The target was the acyl-coenzyme A thioesterase THEM4 from Chloroflexota: MTSASASDGAFAGRIYNQICFACGDANGHGLHMRFERDGENAVRCVYVPKPEDQGFPGVVHGGIVAALLDESMAWAMWAWDRALGVTAKMETRYRRSATLDGPLTVRARVESVRGRRIEARAHIEDAQGATIAEATAVFMRFTPEEEQRVSIAIGRGEPSVEG

The starting design was an 88-residue minibinder: SEELLKEMLERFRERLERAKAFWLEAVKNKPREKREAVRRLFDEQGERFERRMREAVRKNPGVSKGELEDAEQEFFVAIFAAAEEIAQ

Predicted complex (target, then binder):
């Protein structure tokens, strides 16, 4: 029931909705992304594409690529300050098609914070190290009251020391 | 359910064969021992994972598709990492 399952060992505690499309461990149609801390304000995820991720035959759909980028930036906010918020704007540049052949490595980081406005960046590399896509985004962090309500709704408890 | 398991195993086998083909191609010019190790890795771990899925459904008929999908993704991340280590 918790997002802090054995498969989520890089981050202690429950972080996001169990049926989140991107990282939910209970979503039967989701991506099941799992993240590791990659510095104070950054995260890394290795994702192995599924056949159901295709757009054109053999090619990962651009919307899936965008979801990988967006979720990674949201997790970077969590790594930075356990921040929850919503994507206000995202700009994505697609460099190469992503195929189903090998893993995709997604890295994201928080770049700047001004009040509740958080700017983040992410990119995806294929198994050969070639850049698939990159993105920047603006997130609006929830107010403390909103964060508490969202945390209760998804069952997230008190923050804990991350490993 | 038995229908869920059958569908997921069919997909799993397709994904496994694709991953295996990718890595066998990646190591085609490596020594015989490395090529055999990659083949064994996929064959043995694939069979073990299928047994694990069958057992999970048998022990808990209420196991969700999401839980099985999560285990499957974890498997592929791990087997790609193991194959990469062999190929070095």
């Amino acid at each position: 029931m918790t997002s802090a399952s054995a498969s989520d060992g890089a981050f202690a505690g429950r972080i996001y909705n169990q049926i989140c499309f991107a990282c939910g461990d209970a979503n039967g149609h989701g991506l099941h992304m799992r993240f590791e801390r990659d510095g104070e304000n950054a995260v890394r995820c290795v994702y192995v594409p599924k056949p159901e991720d295709q757009g054109f035959p053999g090619v990962v759909h651009g919307g899936i690529v965008a979801a990988l980028l967006d979720e990674s930036m949201a997790w970077a906010m969590w790594a930075w300050d356990r921040a929850l918020g919503v994507t206000a704007k995202m700009e994505t540049r697609y460099r190469r098609s992503a195929t189903l052949d090998g893993p995709l490595t997604v890295r994201a980081r928080v770049e700047s914070v001004r009040g509740r406005r958080i700017e983040a960046r992410a990119h995806i590399e294929d198994a050969q190290g070639a850049t698939i896509a990159e993105a920047t985004a603006v997130f609006m962090r929830f107010t403390p009251e909103e964060e508490q309500r969202v945390s209760i709704a998804i069952g997230r408890g008190e923050p804990s020391v991350e490993g | 359910s038995e229908e869920l398991l059958k569908e997921m195993l069919e997909r799993f086998r397709e994904r496994l064969e694709r991953a295996k083909a990718f890595w066998l191609e990646a190591v085609k010019n490596k020594p015989r021992e490395k090529r055999e190790a990659v083949r064994r890795l996929f064959d043995e771990q694939g069979e073990r994972f299928e047994r694990r899925m069958r057992e999970a459904v048998r022990k808990n008929p209420g196991v969700s598709k999401g839980e099985l999908e999560d285990a499957e993704q974890e498997f592929f991340v791990a087997i790609f990492a193991a194959a990469e280590e062999i190929a070095q």

The site was built mostly of loops around a stretch of strand at target Val46 and Tyr47. The binder's helix 1 lay against target Val48 through Glu52 and reached Asp101. Its helix 3 ran from a polar patch at target Asp25, His32 and Arg34 to the more hydrophobic Val46, Val48 and Pro103. Nothing was measured at the bench: every structure and every effect on binding was computed.

Introducing D70S and F80H was predicted to raise binding greatly, and this mutant became the running best. Binder Asp70 had formed a salt bridge with target Arg34 but also sat against Asp25. Ser70 instead hydrogen-bonded to Asp25, plausibly relieving repulsion between two acids. Binder His80 kept the phenylalanine's contacts with target Val48 and Pro103, though not Gly102, and binder Arg18 gained a salt bridge to Asp101. Neither substitution could be credited alone.

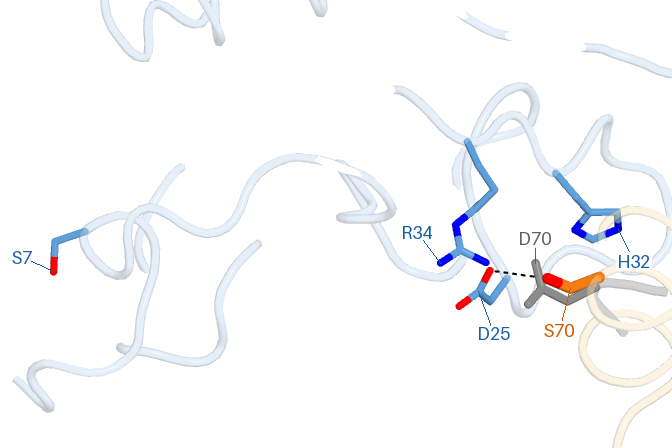
D70S, with the old side chain gray, the new one orange, and target residues including Asp25, His32 and Arg34 blue. Dashes in these pictures mark polar contacts in a single prediction; the discussion ignores those that don't recur across predictions.

Putting R15W and F22N into the binder sharply lowered its computed affinity, leaving no reliable binding mode. Binder Arg15 had hydrogen-bonded to the target backbone at Val48 and Pro49, while Phe22 had covered target Asp101, Gly102 and Ala127. The pair probably removed two supports of helix 1 at once.

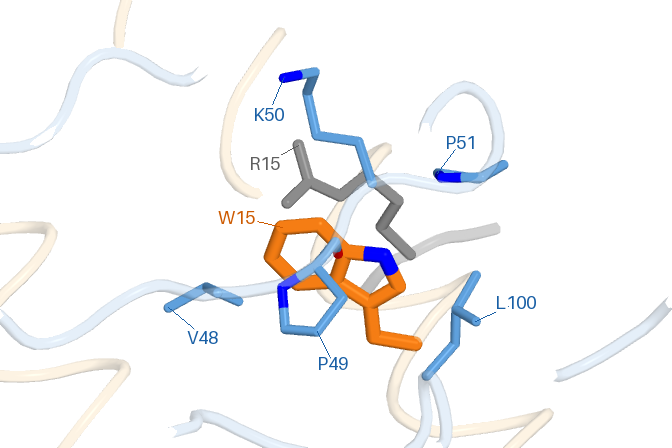
R15W beside target Val48 through Pro51 and Leu100.

My read on the prediction for E69K and F76P was a large loss in affinity. Binder Glu69 had touched target His32, and Phe76 had rested on Val48, but the mutant could not be placed with confidence. Proline lacks the amide hydrogen that a helix uses, so I suspected a distorted helix 3.

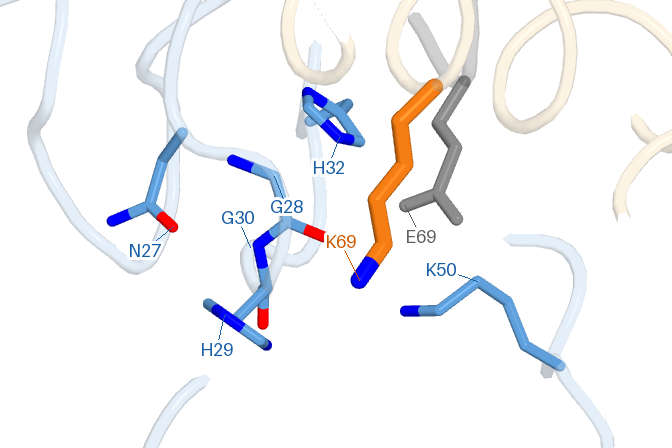
E69K, laid onto the earlier pose, near target Gly28, His32 and Lys50.

Per the model, E69R with F76M probably enhanced recognition of the target, and both were carried forward. Binder Arg69 exchanged the contact with target His32 for a hydrogen bond to the Gly28 backbone, a natural job for a long hydrogen-bond donor. Met76, flexible and comfortable in a helix, kept the hydrophobic contact with target Val48. Either could have supplied the gain.

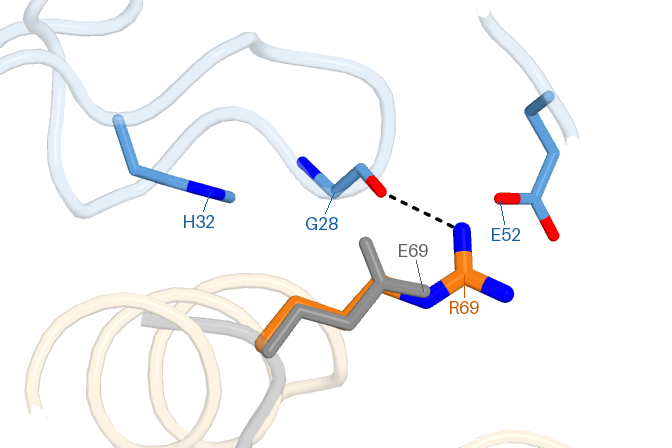
E69R with target Gly28, His32 and Glu52.

Carrying R48K and S64T, the binder was expected to attach about as firmly, and the running best stood. Binder position 48, in helix 2, and position 64, in a loop, made no lasting contact with the target before or after these conservative substitutions.

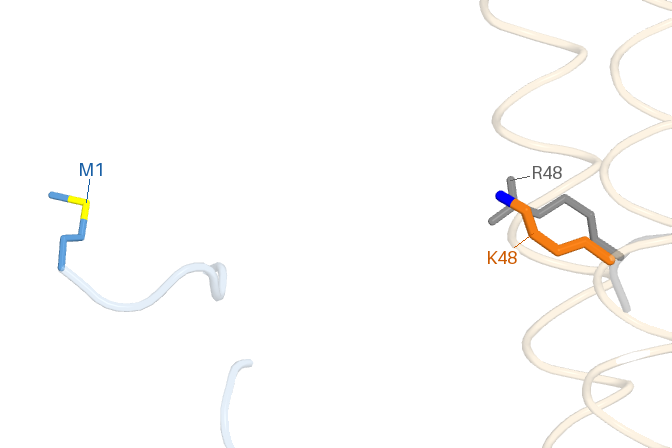
Binder R48K with target Met1.

The R69P and Q73R mutant was predicted to bind far worse. Binder Gln73 had nestled against target His32 and Tyr47 and hydrogen-bonded to the Val48 backbone. Arg73 bonded to the His32 backbone instead, bringing its positive charge close to target Arg34. Pro69 lost the bond to target Gly28, and binder Ser70 lost its hydrogen bonds too, suggesting that the whole polar patch was disturbed.

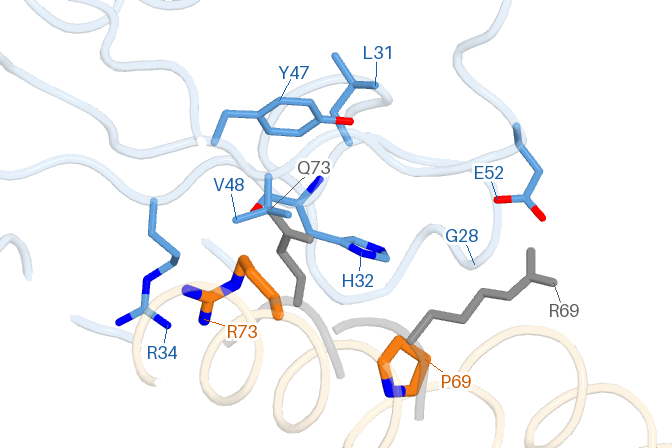
Q73R and R69P among target Gly28, His32, Arg34, Tyr47 and Val48.

Introducing E14Q and R15E lowered predicted binding. Binder Glu14 had only grazed target Pro51, so the lack of a steady contact from Gln14 seemed minor. Glu15 still touched Pro51, but a carboxylate cannot donate the hydrogen bonds that arginine had made to the target backbone. Binder Arg69 also let go of target Gly28.

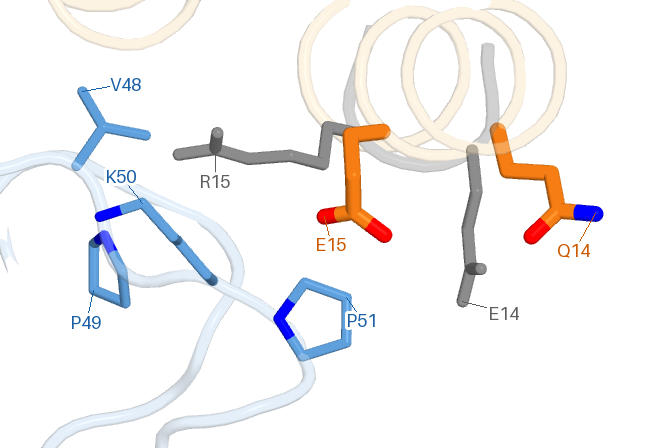
R15E and E14Q beside target Val48 through Pro51.

With R18M and A82S, the binder roughly kept its computed affinity, and neither substitution was retained. Met18 lay against target Leu100 and Asp101 as the arginine had, but without the salt bridge, which suggested that this charge pair was dispensable. Binder position 82 stayed out of the interface.

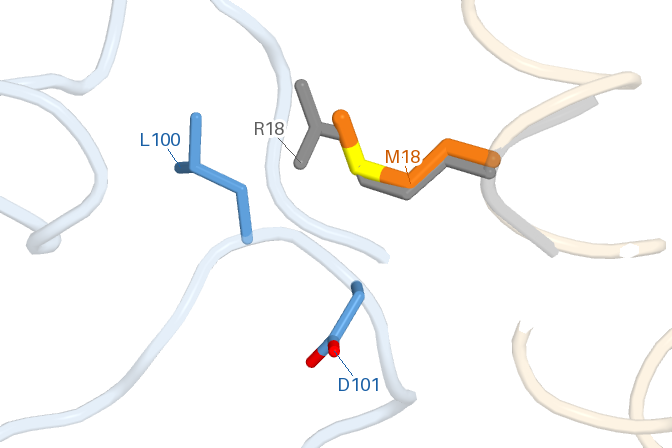
R18M with target Leu100 and Asp101.

For R11E and E14W, I read the prediction as a probable loss in affinity. Binder Arg11 had formed a salt bridge with target Glu52, and Glu11 put a like charge there instead. Trp14 leaned on target Pro51 more fully than the glutamate had, apparently without compensating. Binder Arg69 also left target Gly28 for the positively charged Lys50.

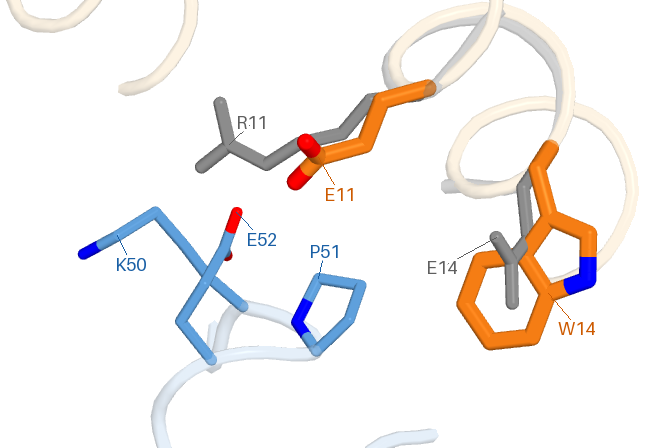
R11E and E14W facing target Lys50, Pro51 and Glu52.

According to the model, R11F with R69K probably impaired recognition. Phe11 gave up the salt bridge to target Glu52 and found no steady partner. Lys69 paired with Glu52 but lacked the arginine's hydrogen bond to target Gly28. The new pairing seemingly did not repay those losses, though I could not divide the blame.

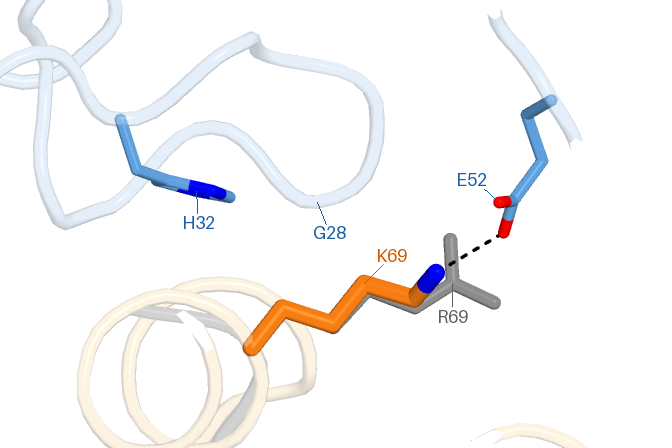
R69K with target Gly28, His32 and Glu52.

Bearing R11W and S70Q, the binder was expected to attach less firmly. Trp11 traded the salt bridge with target Glu52 for contact with Pro51. Gln70 kept the hydrogen bond to target Arg34 that serine made in the running best but lost the one to Asp25, perhaps because it was too long. Binder Arg69 again shifted from target Gly28 toward Lys50.

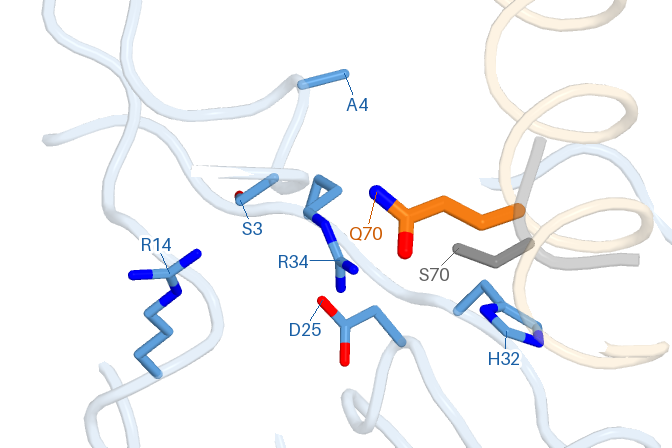
S70Q near target Asp25, His32 and Arg34.

The R15E and A78M mutant bound worse in the model. Binder position 78 made no steady contact as either residue. Glu15 again lost the backbone bonds to target Val48 and Pro49, and binder Arg18 came away from Leu100 and Asp101. Two losses with different companion substitutions pointed to R15E as the likely cause.

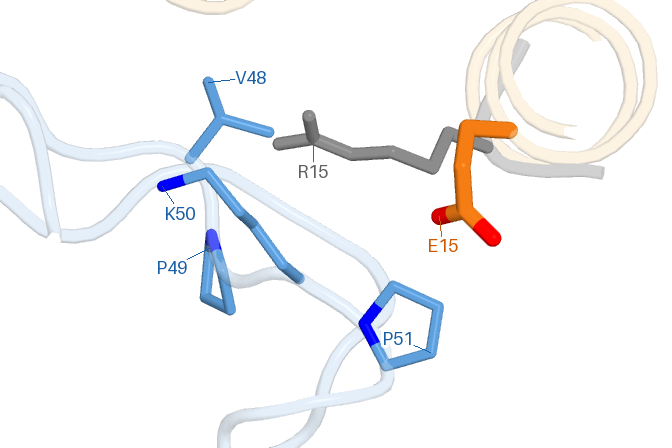
R15E against target Val48 through Pro51.

Introducing R11G and V77L was predicted to lower binding severely, and no dependable complex emerged. Glycine removed the side chain that had paired with target Glu52 and may have loosened helix 1. Leucine may have been too bulky where binder Val77 had met target Val46, but there were no new contacts to test either idea.

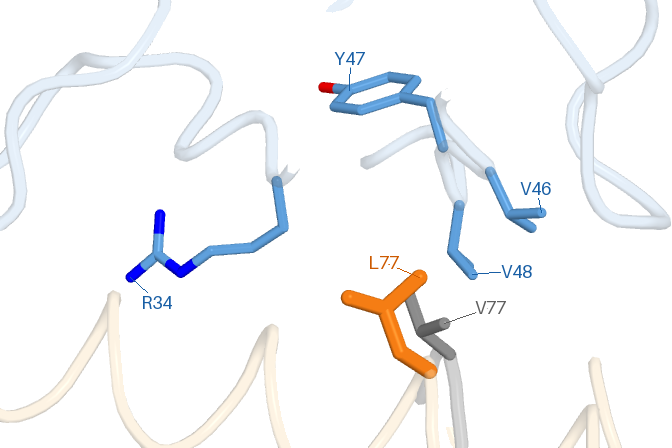
V77L with target Arg34, Val46, Tyr47 and Val48.

Putting R11F and W23Q into the binder raised its predicted affinity, making this the running best. Arg11 had paired with target Glu52 at the price of sitting near Lys50. Here Phe11 settled on Lys50 and Pro51, whose aliphatic surfaces suit an aromatic ring, while binder Arg69 paired with Glu52. Binder position 23 had no steady target contact either way, so any part played by W23Q went unexplained. R11F had fared worse alongside R69K, so its value probably depended on context.

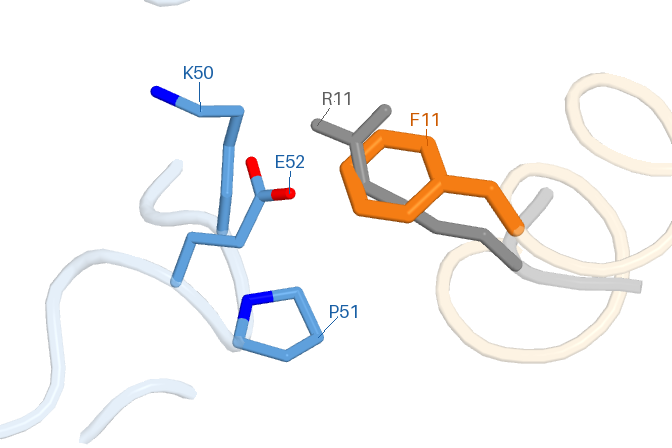
R11F beside target Lys50, Pro51 and Glu52.

My reading of the model for K65Q and S70Y was a large drop in affinity. Gln65 made fuller contact with target Gly28 than the lysine had. Tyr70 lay against target Asp25, His32 and Arg34 without the serine's hydrogen bonds, and binder Phe11 slipped off Lys50. A large ring seemed poorly suited to that polar patch.

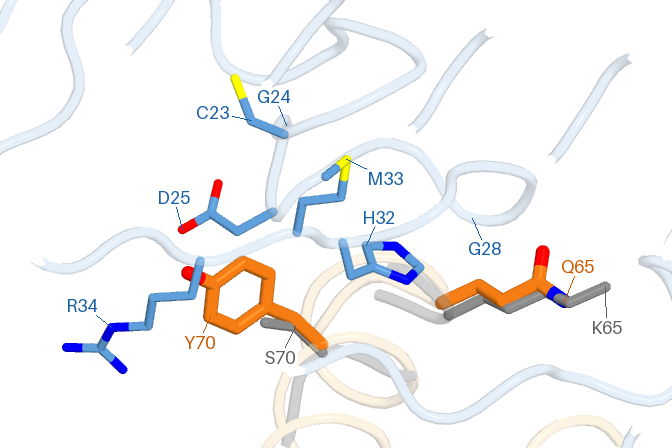
S70Y and K65Q near target Asp25, Gly28, His32 and Arg34.

Per the model, R69E with Q73V probably impaired recognition severely, leaving no convincing pose. Glu69 reversed the charge that had paired with target Glu52. Val73 could not reproduce the glutamine's hydrogen bond to the target backbone at Val48, and its branched side chain is also less favorable in a helix.

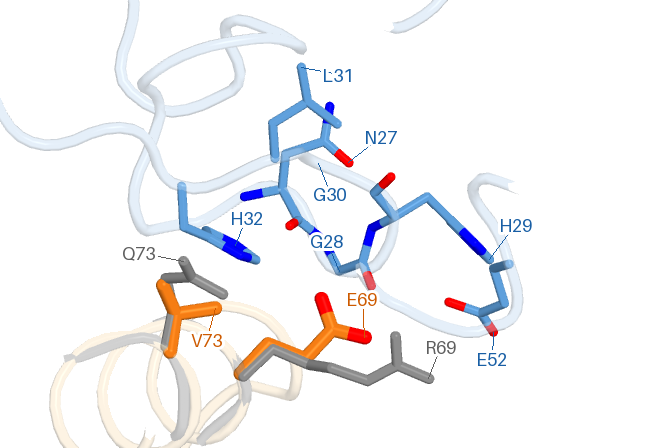
Q73V and R69E, laid onto the earlier pose, near target Gly28, His32 and Glu52.

Carrying R69P and M76F, the binder was predicted to hold on less firmly. Pro69 touched target Gly28 but gave up the salt bridge to Glu52, while the restored Phe76 met target Val48 as methionine had. Binder Lys65 gained a backbone hydrogen bond to Gly28, and Phe11 lost target Lys50. The loss was milder than when R69P came with Q73R, hinting that position 73 had mattered there.

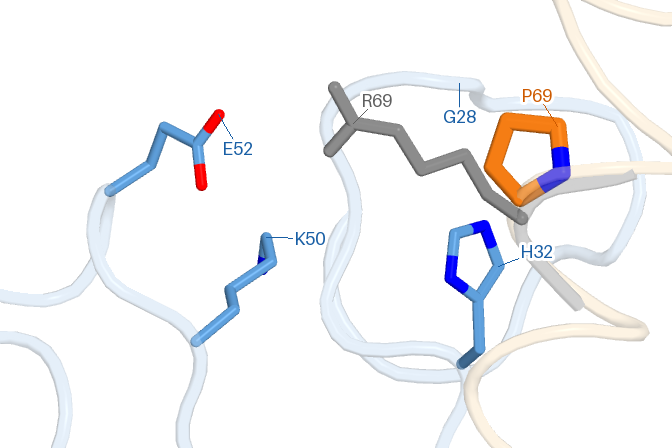
R69P with target Gly28, His32, Lys50 and Glu52.

The R69Q and Q73L mutant was computed to bind far worse and had no trustworthy placement. Gln69 lacked the charge to pair with target Glu52. Leu73 was close to glutamine in size but had no side-chain amide for the target's Val48 backbone, suggesting that filling the space was not enough.

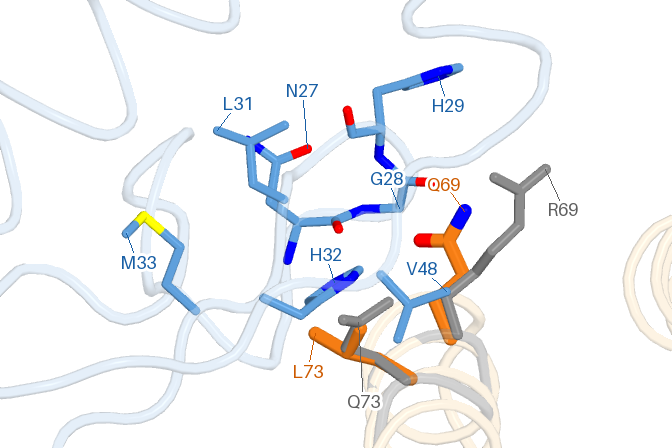
Q73L and R69Q, laid onto the earlier pose, near target Gly28, His32 and Val48.

The best design overall carried R11F, W23Q, E69R, D70S, F76M and F80H, and was predicted to bind far better than the start, with a confidently modelled interface: SEELLKEMLEFFRERLERAKAFQLEAVKNKPREKREAVRRLFDEQGERFERRMREAVRKNPGVSKGELRSAEQEFMVAIHAAAEEIAQ

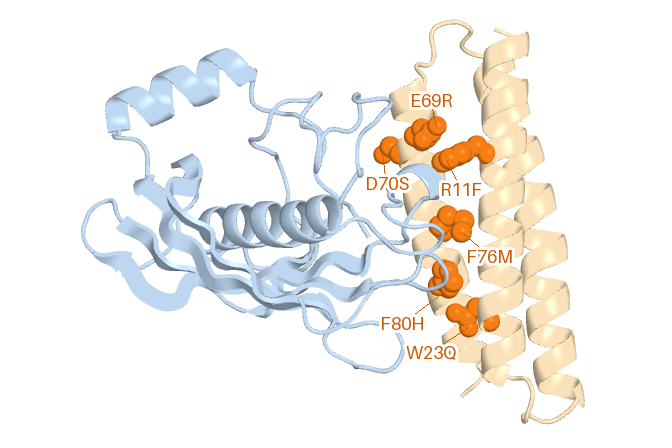
The final complex, with the target pale blue, the binder pale orange and the side chains that differ from the start as orange spheres.

Taken together, the predictions favored a binder that hydrogen-bonded to the target backbone at Val48 and Pro49, through Arg15 and Gln73. Every mutant that replaced either fared worse, although each carried a second substitution. They also favored a small hydroxyl side chain at binder position 70, between target Asp25 and Arg34, and arginine at 69, within reach of target Gly28 or Glu52. With Arg69 serving Glu52, phenylalanine at 11 could cover target Lys50 and Pro51.

Around these, the favored design laid Met76, Val77 and His80 over target Val46, Val48 and Pro103, set Phe22 on the target's Asp101 loop, and paired Glu74 with target Arg34. Binder position 18 accepted methionine as well as arginine, and positions 48, 64 and 82 tolerated mild changes. The predictions argued against acids at binder positions 11 and 15, bulky residues at 70, anything tried in place of glutamine at 73, and proline along the binding face of helix 3.